The target was the divalent-cation tolerance protein CutA from Halobacteria.

Target sequence: MTTVYVTVPTDHADDIATTLVEERLAACVNRFPITSTYRWEDEVHTDDEVALLVKTTDKAYRELEERVLDLHPHDVPCIERFNESHVLEAFADWREEATT

Starting antibody Fv (heavy chain H:, light chain L:, each numbered sequentially; target residues carry no prefix): VH: QVQLVQSGAEVKKPGASVKVSCKASGYDIAYHRNSWVRQAPGQGIEWMGWIRGVTGLFNYAQKVQGRVTMTTDRSTSTAYMDLRSLRSDDTAVYYCARREKGDPPSSSEYYDGFVWGQGTTVTVSS VL: DVVMTQSPLSLPVTLGQPASISCRSSQSYSDSSGKPDLNWFQQRPGQSPRRLIYKISERDSGVPDRFSGSGSGTDFTLKISRVEAEDVGFYYCMQDYKGIWTFGGGTKVEIK

Computed backbone of the complex, before any changes:
């Protein structure tokens, strides 16, 4: 089981999240508005974005990453994979069935 | 600023192999699909496949499945297409290409570009 | 297998006149936008292809506004509002689905 953190521009969030679930690459995607602060070309910037928490499986991860790279408007997006220490058994079972 | 520069023309006999190189500049090739197509003389364009280095995933066209291997070498910024068991109908100009997007944290959410190599002529004749 | 069919195969035109090329797919794949990712390419003699249009109607960077794309479903059109001498060459439609590129057979545009 794995949870993947992805940040996306606001106007891409709905399409990316919907596509990942429809194609069975994720069981569900939680979306959070965020404010990002970062350095780019020697300047500090602040932008509004959306963070995605993508609930998926270890088996689906490589195809999930490939699809996010395909869908994302940036060539090198923020994609971070987190290993869960535990997932409630019924939720894990559902996640497996939803990503086959 | 993004450029794809391919290796030179090749003449091969049937049954041989050819390995075409595509040197990329202006970006990190590991993060992109490195795609290959070919165009036989007087014919249209035929997709051969793609590879993406960071995922290790690839997809090859049915017509060349089993005869083609696509690889990348991130340290030299070079993609390769290796076509084996050549036939006369493999005579074509081979192109590498990539579909281009904005770099992070680019504000251009609608940027969508397409870059081609200059082409490599492969002639297969007995 | 998806097949992209272009018409006409050969299109002789008079300088300054409009030109229109049709592309039909046997099957369309929608992506996150809900529309097929339909592209148009120009290939001048002896050169690599150059993309003109992506996502049915979006002009690529540096492409003159005399080129326009339209269509929906499985039927797509490239229009050149006023043909110039530099527009001679081959034109290809292409559907991009998950990095699989399916090209039409091409249309030769030439000045008569």
């Amino acid at each position: 089981m794995t949870t993947v953190y992805v940040t996306v521009p606001t106007d891409h969030a709905d399409d990316i999240a919907t596509t990942l679930v429809e194609e069975r690459l994720a069981a569900c995607v939680n979306r959070f508005p965020i404010t990002s602060t970062y350095r780019w070309e020697d300047e500090v910037h602040t932008d509004d974005e959306v963070a995605l928490l993508v609930k998926t499986t270890d088996k689906a991860y490589r195809e999930l990453e490939e699809r996010v790279l395909d869908l994302h408007p940036h060539d090198v997006p923020c994609i971070e994979r987190f290993n869960e220490s535990h997932v409630l058994e019924a939720f894990a079972d559902w996640r497996e069935e939803a990503t086959t | 600023q993004v450029q794809l520069v391919q290796s030179g023309a090749e003449v091969k006999k049937p049954g041989a192999s050819v390995k075409v190189s595509c040197k990329a500049s202006g970006y990190d090739i590991a993060y992109h699909r490195n795609s290959w197509v070919r165009q036989a003389p007087g014919q249209g364009i035929e997709w051969m496949g793609w590879i993406r280095g960071v995922t290790g995933l690839f997809n090859y066209a049915q017509k060349v499945q089993g005869r083609v291997t696509m690889t990348t070498d991130r340290s030299t910024s070079t993609a390769y297409m290796d076509l084996r068991s050549l036939r006369s109908d493999d005579t074509a100009v081979y192109y590498c290409a990539r579909r281009e997007k904005g770099d992070p944290p680019s504000s251009s959410e609608y940027y969508d570009g397409f870059v081609w190599g200059q082409g490599t002529t492969v002639t297969v004749s007995s | 297998d998806v097949v992209m069919t272009q018409s006409p195969l050969s299109l002789p035109v008079t300088l300054g006149q409009p030109a229109s090329i049709s592309c039909r797919s046997s099957q369309s794949y929608s992506d996150s936008s809900g529309k097929p990712d339909l592209n148009w390419f120009q290939q001048r003699p002896g050169q690599s292809p150059r993309r003109l249009i992506y996502k049915i109607s979006e002009r690529d960077s540096g492409v003159p506004d005399r080129f326009s794309g339209s269509g929906s479903g499985t039927d797509f059109t490239l229009k050149i509002s006023r043909v110039e001498a530099e527009d001679v060459g081959f034109y290809y439609c292409m559907q991009d689905y998950k990095g699989i590129w399916t090209f039409g057979g091409g249309t030769k545009v030439e000045i008569k």

All structures and binding effects described here were computed, not measured.

The H:P104R/L:S30G/L:S33P mutant was predicted to bind better than the starting design. In CDR-H3, H:Pro104 had rested against His74 and Val76, whereas arginine lay against Tyr38 and Trp40, made a backbone hydrogen bond to Trp40 and formed a salt bridge with Glu49. H:Tyr110 gained a hydrogen bond to Asp11, and H:Ser106 lost one to His74. In CDR-L1, L:Pro33 grazed Thr19 and L:Gly30 made no steady contact. Arginine plausibly suited this aromatic and acidic patch, although its effect was not isolated. All three substitutions were retained.

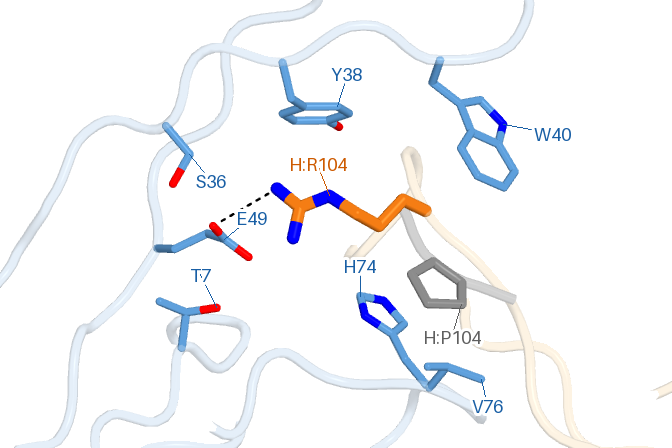
H:P104R near Tyr38, Trp40, Glu49, His74 and Val76, with the old side chain gray, the new one orange and target residues blue. In every panel, a dashed line is a polar contact in that particular model; the text goes by what most predictions agree on, which may be fewer bonds.

In the modelled complex, H:D103P bound more favorably than the best design so far and was carried forward. H:Asp103 had packed against Trp40 with its carboxylate near Asp75; proline only brushed Trp40. Relief of charge repulsion, or a stiffer loop, may explain the gain, although H:Glu100 now approached Asp75.

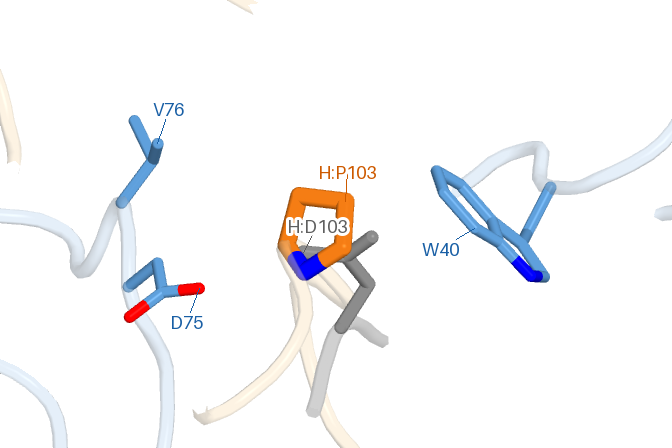
H:D103P near Trp40, Asp75 and Val76.

The predicted affinity of H:R104D fell far below that of the best design so far. H:Arg104 had only light contact with Trp40 and His74 in the H:Pro103 background, yet this single substitution left no reliable binding pose. A carboxylate was probably ill suited to the neighborhood of Glu49 and Asp75.

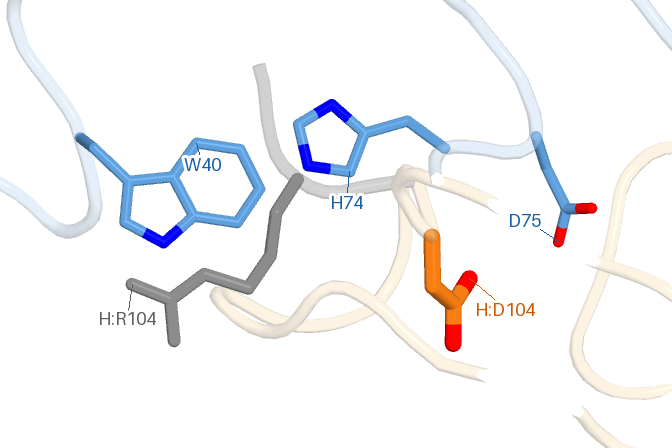
H:R104D overlaid on the earlier pose, near Trp40, His74 and Asp75.

H:R104M/H:S107P/H:Y110R was a large predicted setback, with no dependable pose. H:Tyr110 had hydrogen-bonded to Asp11 and His12 and packed against them and Pro73, while H:Ser107 had skimmed Asp47. Losing the ring or the charge of H:Arg104 could each have contributed.

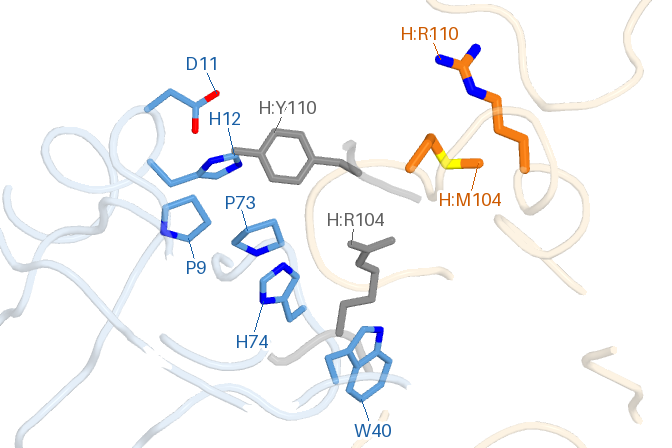
H:R104M and H:Y110R overlaid on the earlier pose, near Asp11, His12, Trp40, Pro73 and His74.

Predicted binding worsened sharply with H:T55Y/H:R104H/L:K98Y, and the antibody could not be placed with confidence. In CDR-H2, H:Thr55 had fitted against Glu65 and Glu66, hydrogen-bonding to Glu66 and, through a backbone bond, to Arg62. In CDR-L3, L:Lys98 had paired with Glu23 despite lying against Arg67. The mutant thus gave up two basic side chains and added bulk against a helix.

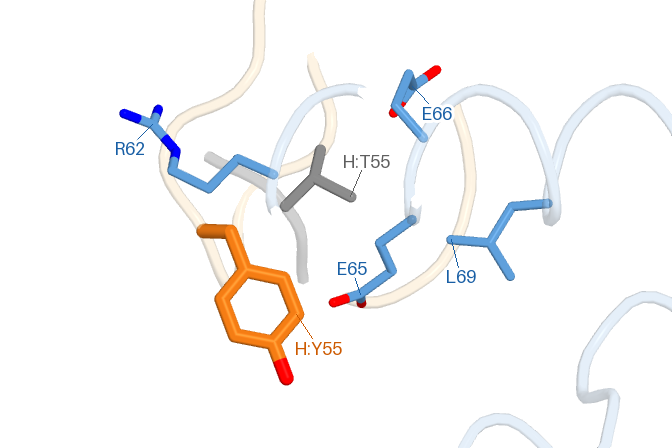
H:T55Y overlaid on the earlier pose, near Arg62, Glu65, Glu66 and Leu69.

The H:Y31I/H:T55Q/H:G56R mutant was predicted to bind far worse than the best design so far and lacked a credible pose. H:Tyr31 in CDR-H1 had packed against Val76, and H:Gly56 had made a backbone hydrogen bond to Arg62. Arginine there may have repelled Arg62, and glutamine may have been too long for the threonine site.

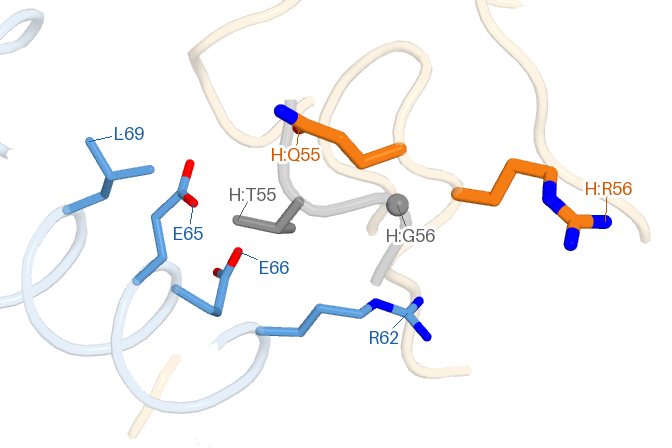
H:T55Q and H:G56R overlaid on the earlier pose, near Arg62, Glu65, Glu66 and Leu69.

In the model, H:H32R/H:S107G/L:S32T bound less favorably than the best design so far. H:Arg32 kept the histidine's packing against Asp75 and added a salt bridge, H:Glu100 no longer approached Asp75, and L:Thr32 newly grazed Asp15. However, H:Lys101 lost its backbone hydrogen bond to Asp75, and H:Gly107 lost the light contact with Asp47. These losses, or a more flexible CDR-H3, may have outweighed the improved charge pairing.

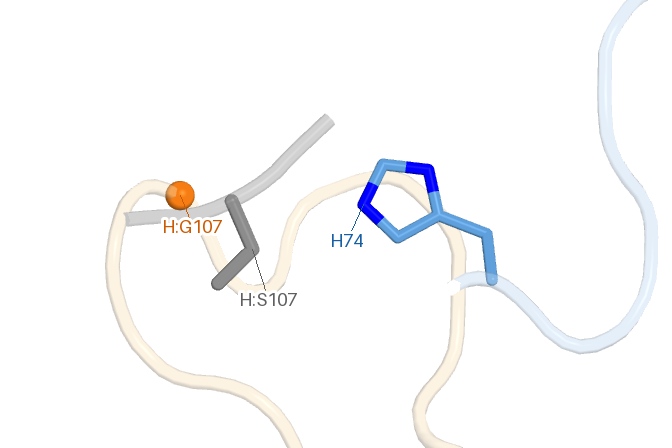
H:S107G near His74.

The computed affinity of H:T55V/H:L57M/H:E100I trailed that of the best design so far. Valine retained packing but, lacking a hydroxyl, lost the hydrogen bond to Glu66; the backbone bond to Arg62 also disappeared. Methionine covered Arg62, Glu63 and Glu66 as leucine had. H:Ile100 removed the like charge near Asp75 without making steady contact, and H:Lys101 again lost its bond to Asp75. The missing hydrogen bonds were a likely cause.

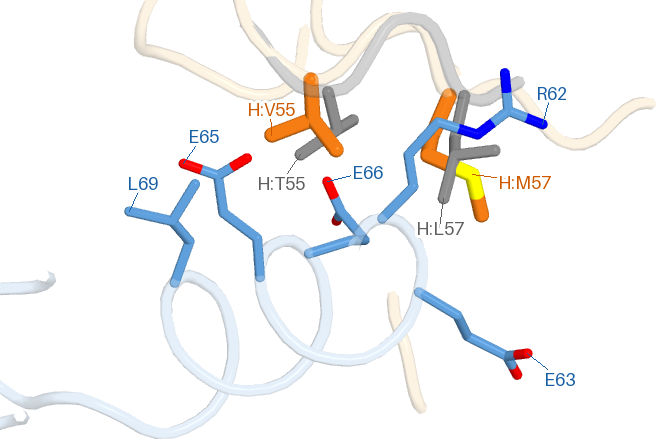
H:T55V and H:L57M near Arg62, Glu63, Glu65, Glu66 and Leu69.

H:T55E/L:G34D/L:Y97D amounted to a major predicted setback and yielded no trustworthy pose. L:Gly34 had lightly touched Thr19, Arg67 and Leu71, and L:Tyr97 had brushed Glu23 and Arg67. The added carboxylates probably conflicted with the acidic surface, particularly where H:Thr55 had met Glu65 and Glu66.

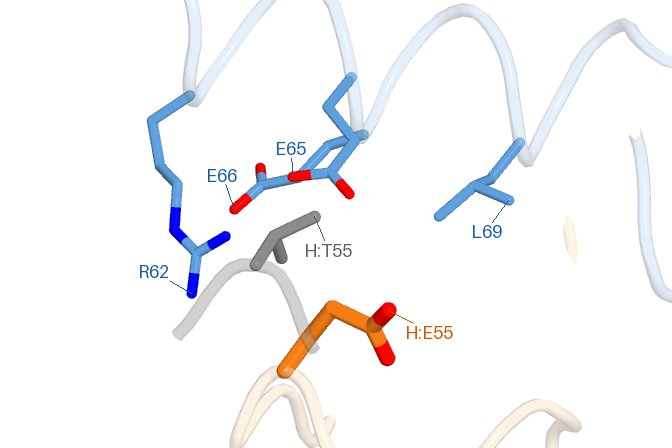
H:T55E near Arg62, Glu65, Glu66 and Leu69.

Modelled binding worsened with H:V54R. Valine had made only slight contact with Glu65 and Leu69, whereas arginine packed against Glu65 and formed a salt bridge with it. H:Arg98 also paired with Asp75, and H:Glu100 no longer lay near that residue. These apparently favorable contacts did not explain the result.

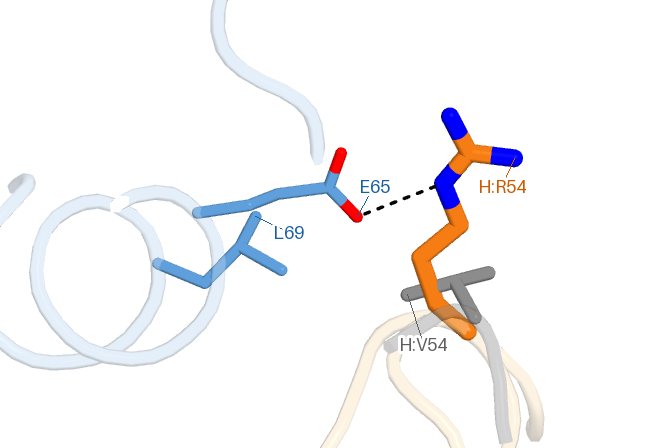
H:V54R near Glu65 and Leu69.

The H:R99K mutant was predicted to be about equivalent to the best design so far and was not retained. Neither basic side chain contacted the target steadily. A new backbone hydrogen bond between H:Gly102 and Pro73, and loss of the H:Glu100 approach to Asp75, brought no evident benefit.

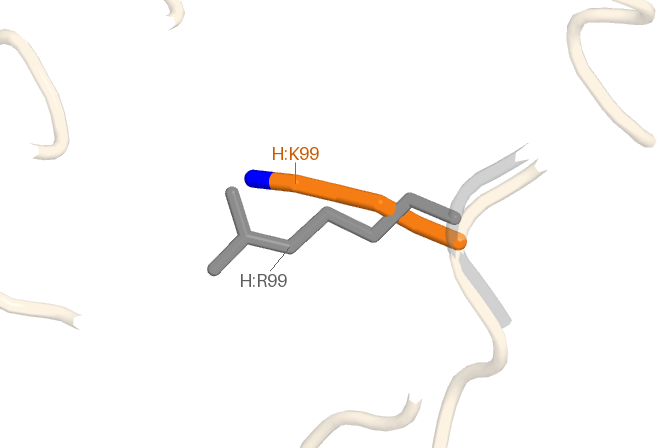
H:R99K, with no target residue close enough to be drawn.

In the computed complex, H:R104L/H:Y110R/L:G34R bound less favorably than the best design so far. Leucine packed against Trp40 and Val76, more closely than arginine had met Trp40. H:Arg110 formed a salt bridge with Asp11 but lost the tyrosine's contacts with His12 and Pro73, and L:Arg34 grazed only Thr19. One ion pair may have been a poor exchange for the ring's broader contact.

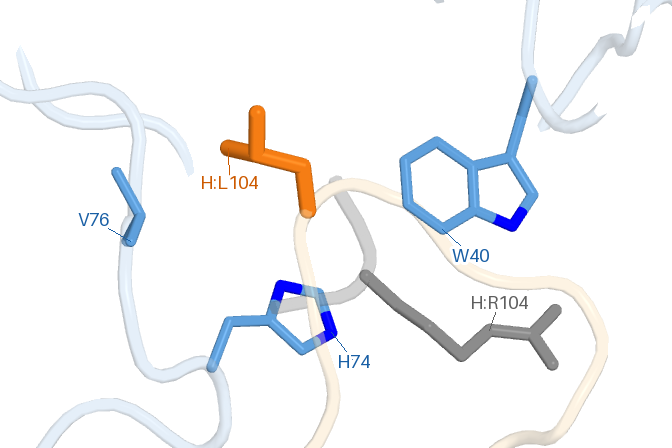
H:R104L near Trp40, His74 and Val76.

The expected affinity of H:Y31P/H:L57A/H:P105G was below that of the best design so far. H:Pro31 preserved packing against Val76, but alanine kept only faint contact with Arg62 and Glu66, and glycine largely gave up the proline's packing against Tyr38 and Trp40. H:Arg52 also lost packing against Glu66, and H:Thr55 lost its Glu65 contact and its hydrogen bond to Glu66. The smaller side chains probably loosened both patches.

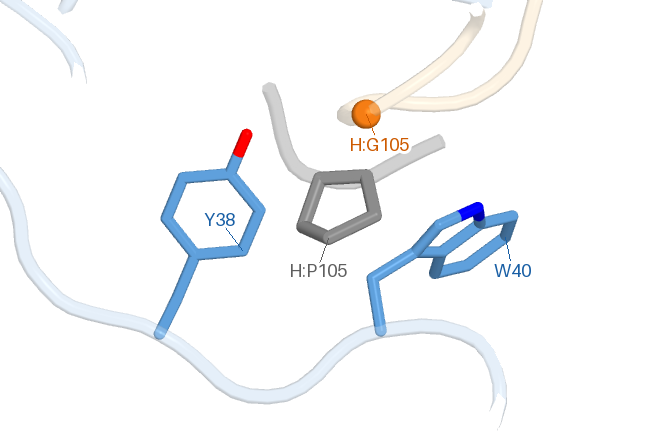
H:P105G near Tyr38 and Trp40, with the earlier binder overlaid on the new pose.

H:R52G/H:P105L/H:Y110N was a severe predicted setback, without a well-defined pose. H:Arg52 had packed against Glu66 and Leu69 and formed a salt bridge with Glu66, none of which a glycine could supply. The rings of H:Pro105 and H:Tyr110 were removed at the same time, so the cause could not be narrowed down.

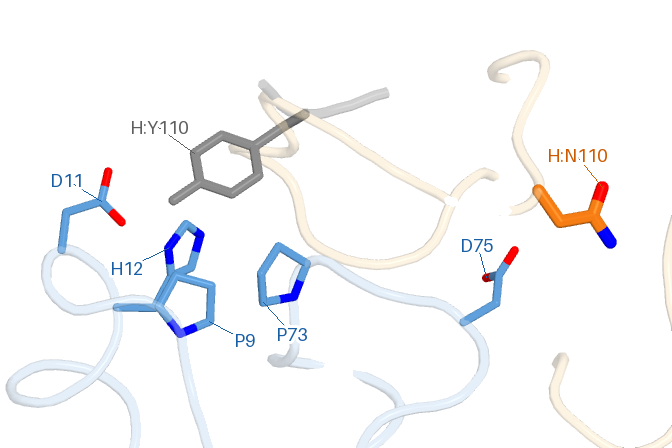
H:Y110N overlaid on the earlier pose, near Pro9, Asp11, His12, Pro73 and Asp75.

Computed binding deteriorated greatly with H:V54I/H:R104P/L:L38F, and no convincing pose emerged. H:Val54 had been peripheral, and L:Leu38 had made no steady target contact. Proline at position 104 had been accommodated in the starting design, but here it removed the arginine and created three consecutive prolines, which may have overconstrained CDR-H3.

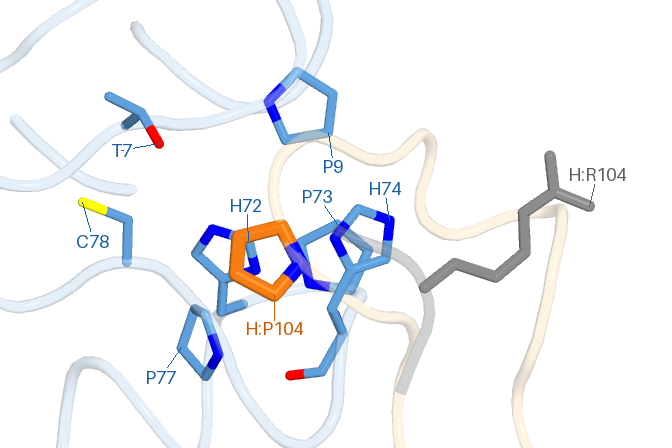
H:R104P overlaid on the earlier pose, near Thr7, Pro9, His72, Pro73 and His74.

The H:L57T/H:Y110W/L:G34M mutant was predicted to bind much worse than the best design so far, with its placement uncertain. Threonine offered less nonpolar surface to the Arg62 helix, tryptophan lacked the tyrosine hydroxyl, and methionine added bulk near Thr19, Arg67 and Leu71. Any of these could have been responsible.

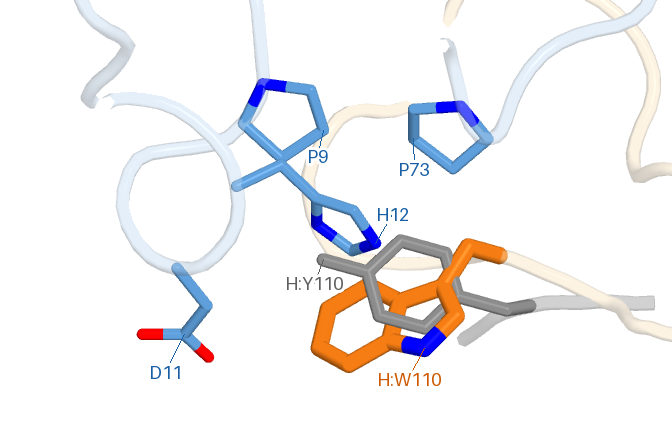
H:Y110W near Pro9, Asp11, His12 and Pro73.

In the modelled complex, H:Y31I/H:G56E/L:Y29A bound more favorably than the best design so far, and all three substitutions were retained. H:Glu56 replaced the glycine's backbone hydrogen bond to Arg62 with a salt bridge. H:Ile31 left Val76 and lightly touched Leu69 and Asp75, while L:Ala29, like the tyrosine before it, made no steady contact. Charge pairing with Arg62 was a plausible source of the gain, consistent with the poor result of the H:G56R-containing mutant, but it was not tested alone.

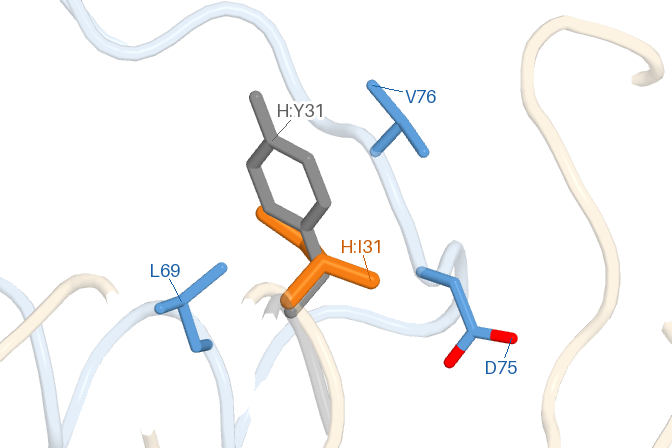
H:Y31I near Leu69, Asp75 and Val76.

The predicted affinity of H:R33N/H:R52V/H:K101R lagged far behind that of the best design so far, and no reliable pose was found. H:Arg33 had formed salt bridges with Glu66 and Asp70, and H:Arg52 with Glu66. H:Lys101 had hydrogen-bonded to the backbone of Leu69, Asp70 and His72, packed against Pro73 and His74, and made a backbone bond to Asp75. Removing the salt bridges was probably costly, and arginine may have fitted the lysine site poorly.

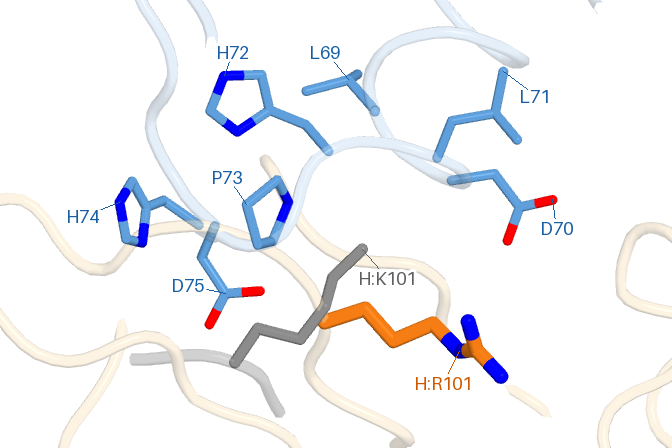
H:K101R overlaid on the earlier pose, near Leu69, Asp70, His72, Pro73, His74 and Asp75.

The best design overall carried H:Y31I/H:G56E/H:D103P/H:P104R/L:Y29A/L:S30G/L:S33P. It was predicted to bind far better than the starting design, with a moderately confident interface.

Final sequences: VH: QVQLVQSGAEVKKPGASVKVSCKASGYDIAIHRNSWVRQAPGQGIEWMGWIRGVTELFNYAQKVQGRVTMTTDRSTSTAYMDLRSLRSDDTAVYYCARREKGPRPSSSEYYDGFVWGQGTTVTVSS VL: DVVMTQSPLSLPVTLGQPASISCRSSQSAGDSPGKPDLNWFQQRPGQSPRRLIYKISERDSGVPDRFSGSGSGTDFTLKISRVEAEDVGFYYCMQDYKGIWTFGGGTKVEIK

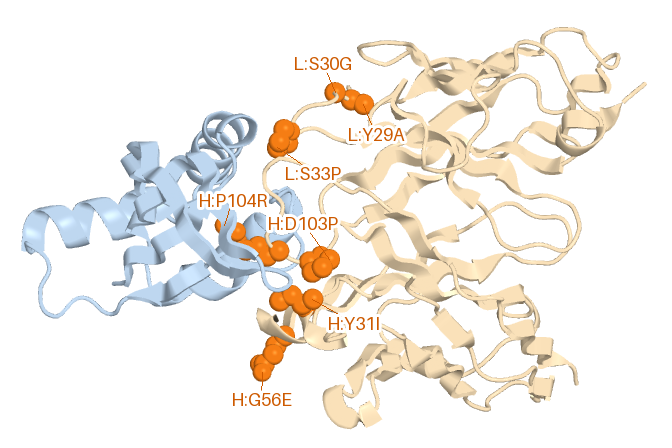
The final complex, with the target pale blue, the binder pale orange and side chains that differ from the start as orange spheres.

The predictions favored charge matched locally to this largely acidic surface: H:Arg33 and H:Arg52 at Glu66 and Asp70, H:Arg104 at Glu49, L:Lys98 at Glu23, and H:Glu56 opposite the basic Arg62. Along the helix bearing Glu66, they favored a small hydroxyl side chain at H:Thr55 and nonpolar bulk at H:Trp50 and H:Leu57. H:Lys101 and H:Gly102 held the stretch from Leu69 to Asp75 through hydrogen bonds, with H:Tyr27 covering Asp75 and Val76. Rings were favored at H:Pro103 and H:Pro105, against Trp40 and Tyr38, and at H:Tyr110 and L:Pro33, around His12. Many of these preferences rested on combined substitutions or on modelled contacts alone.

The predictions disfavored aspartate at heavy-chain positions 103 and 104, and mutants that replaced H:Thr55, H:Arg104 or H:Tyr110 or shrank the packing side chains. They also argued against adding arginine merely because an acidic residue lay nearby, since the new salt bridges from H:Arg32, H:Arg54 and H:Arg110 all came with weaker computed binding.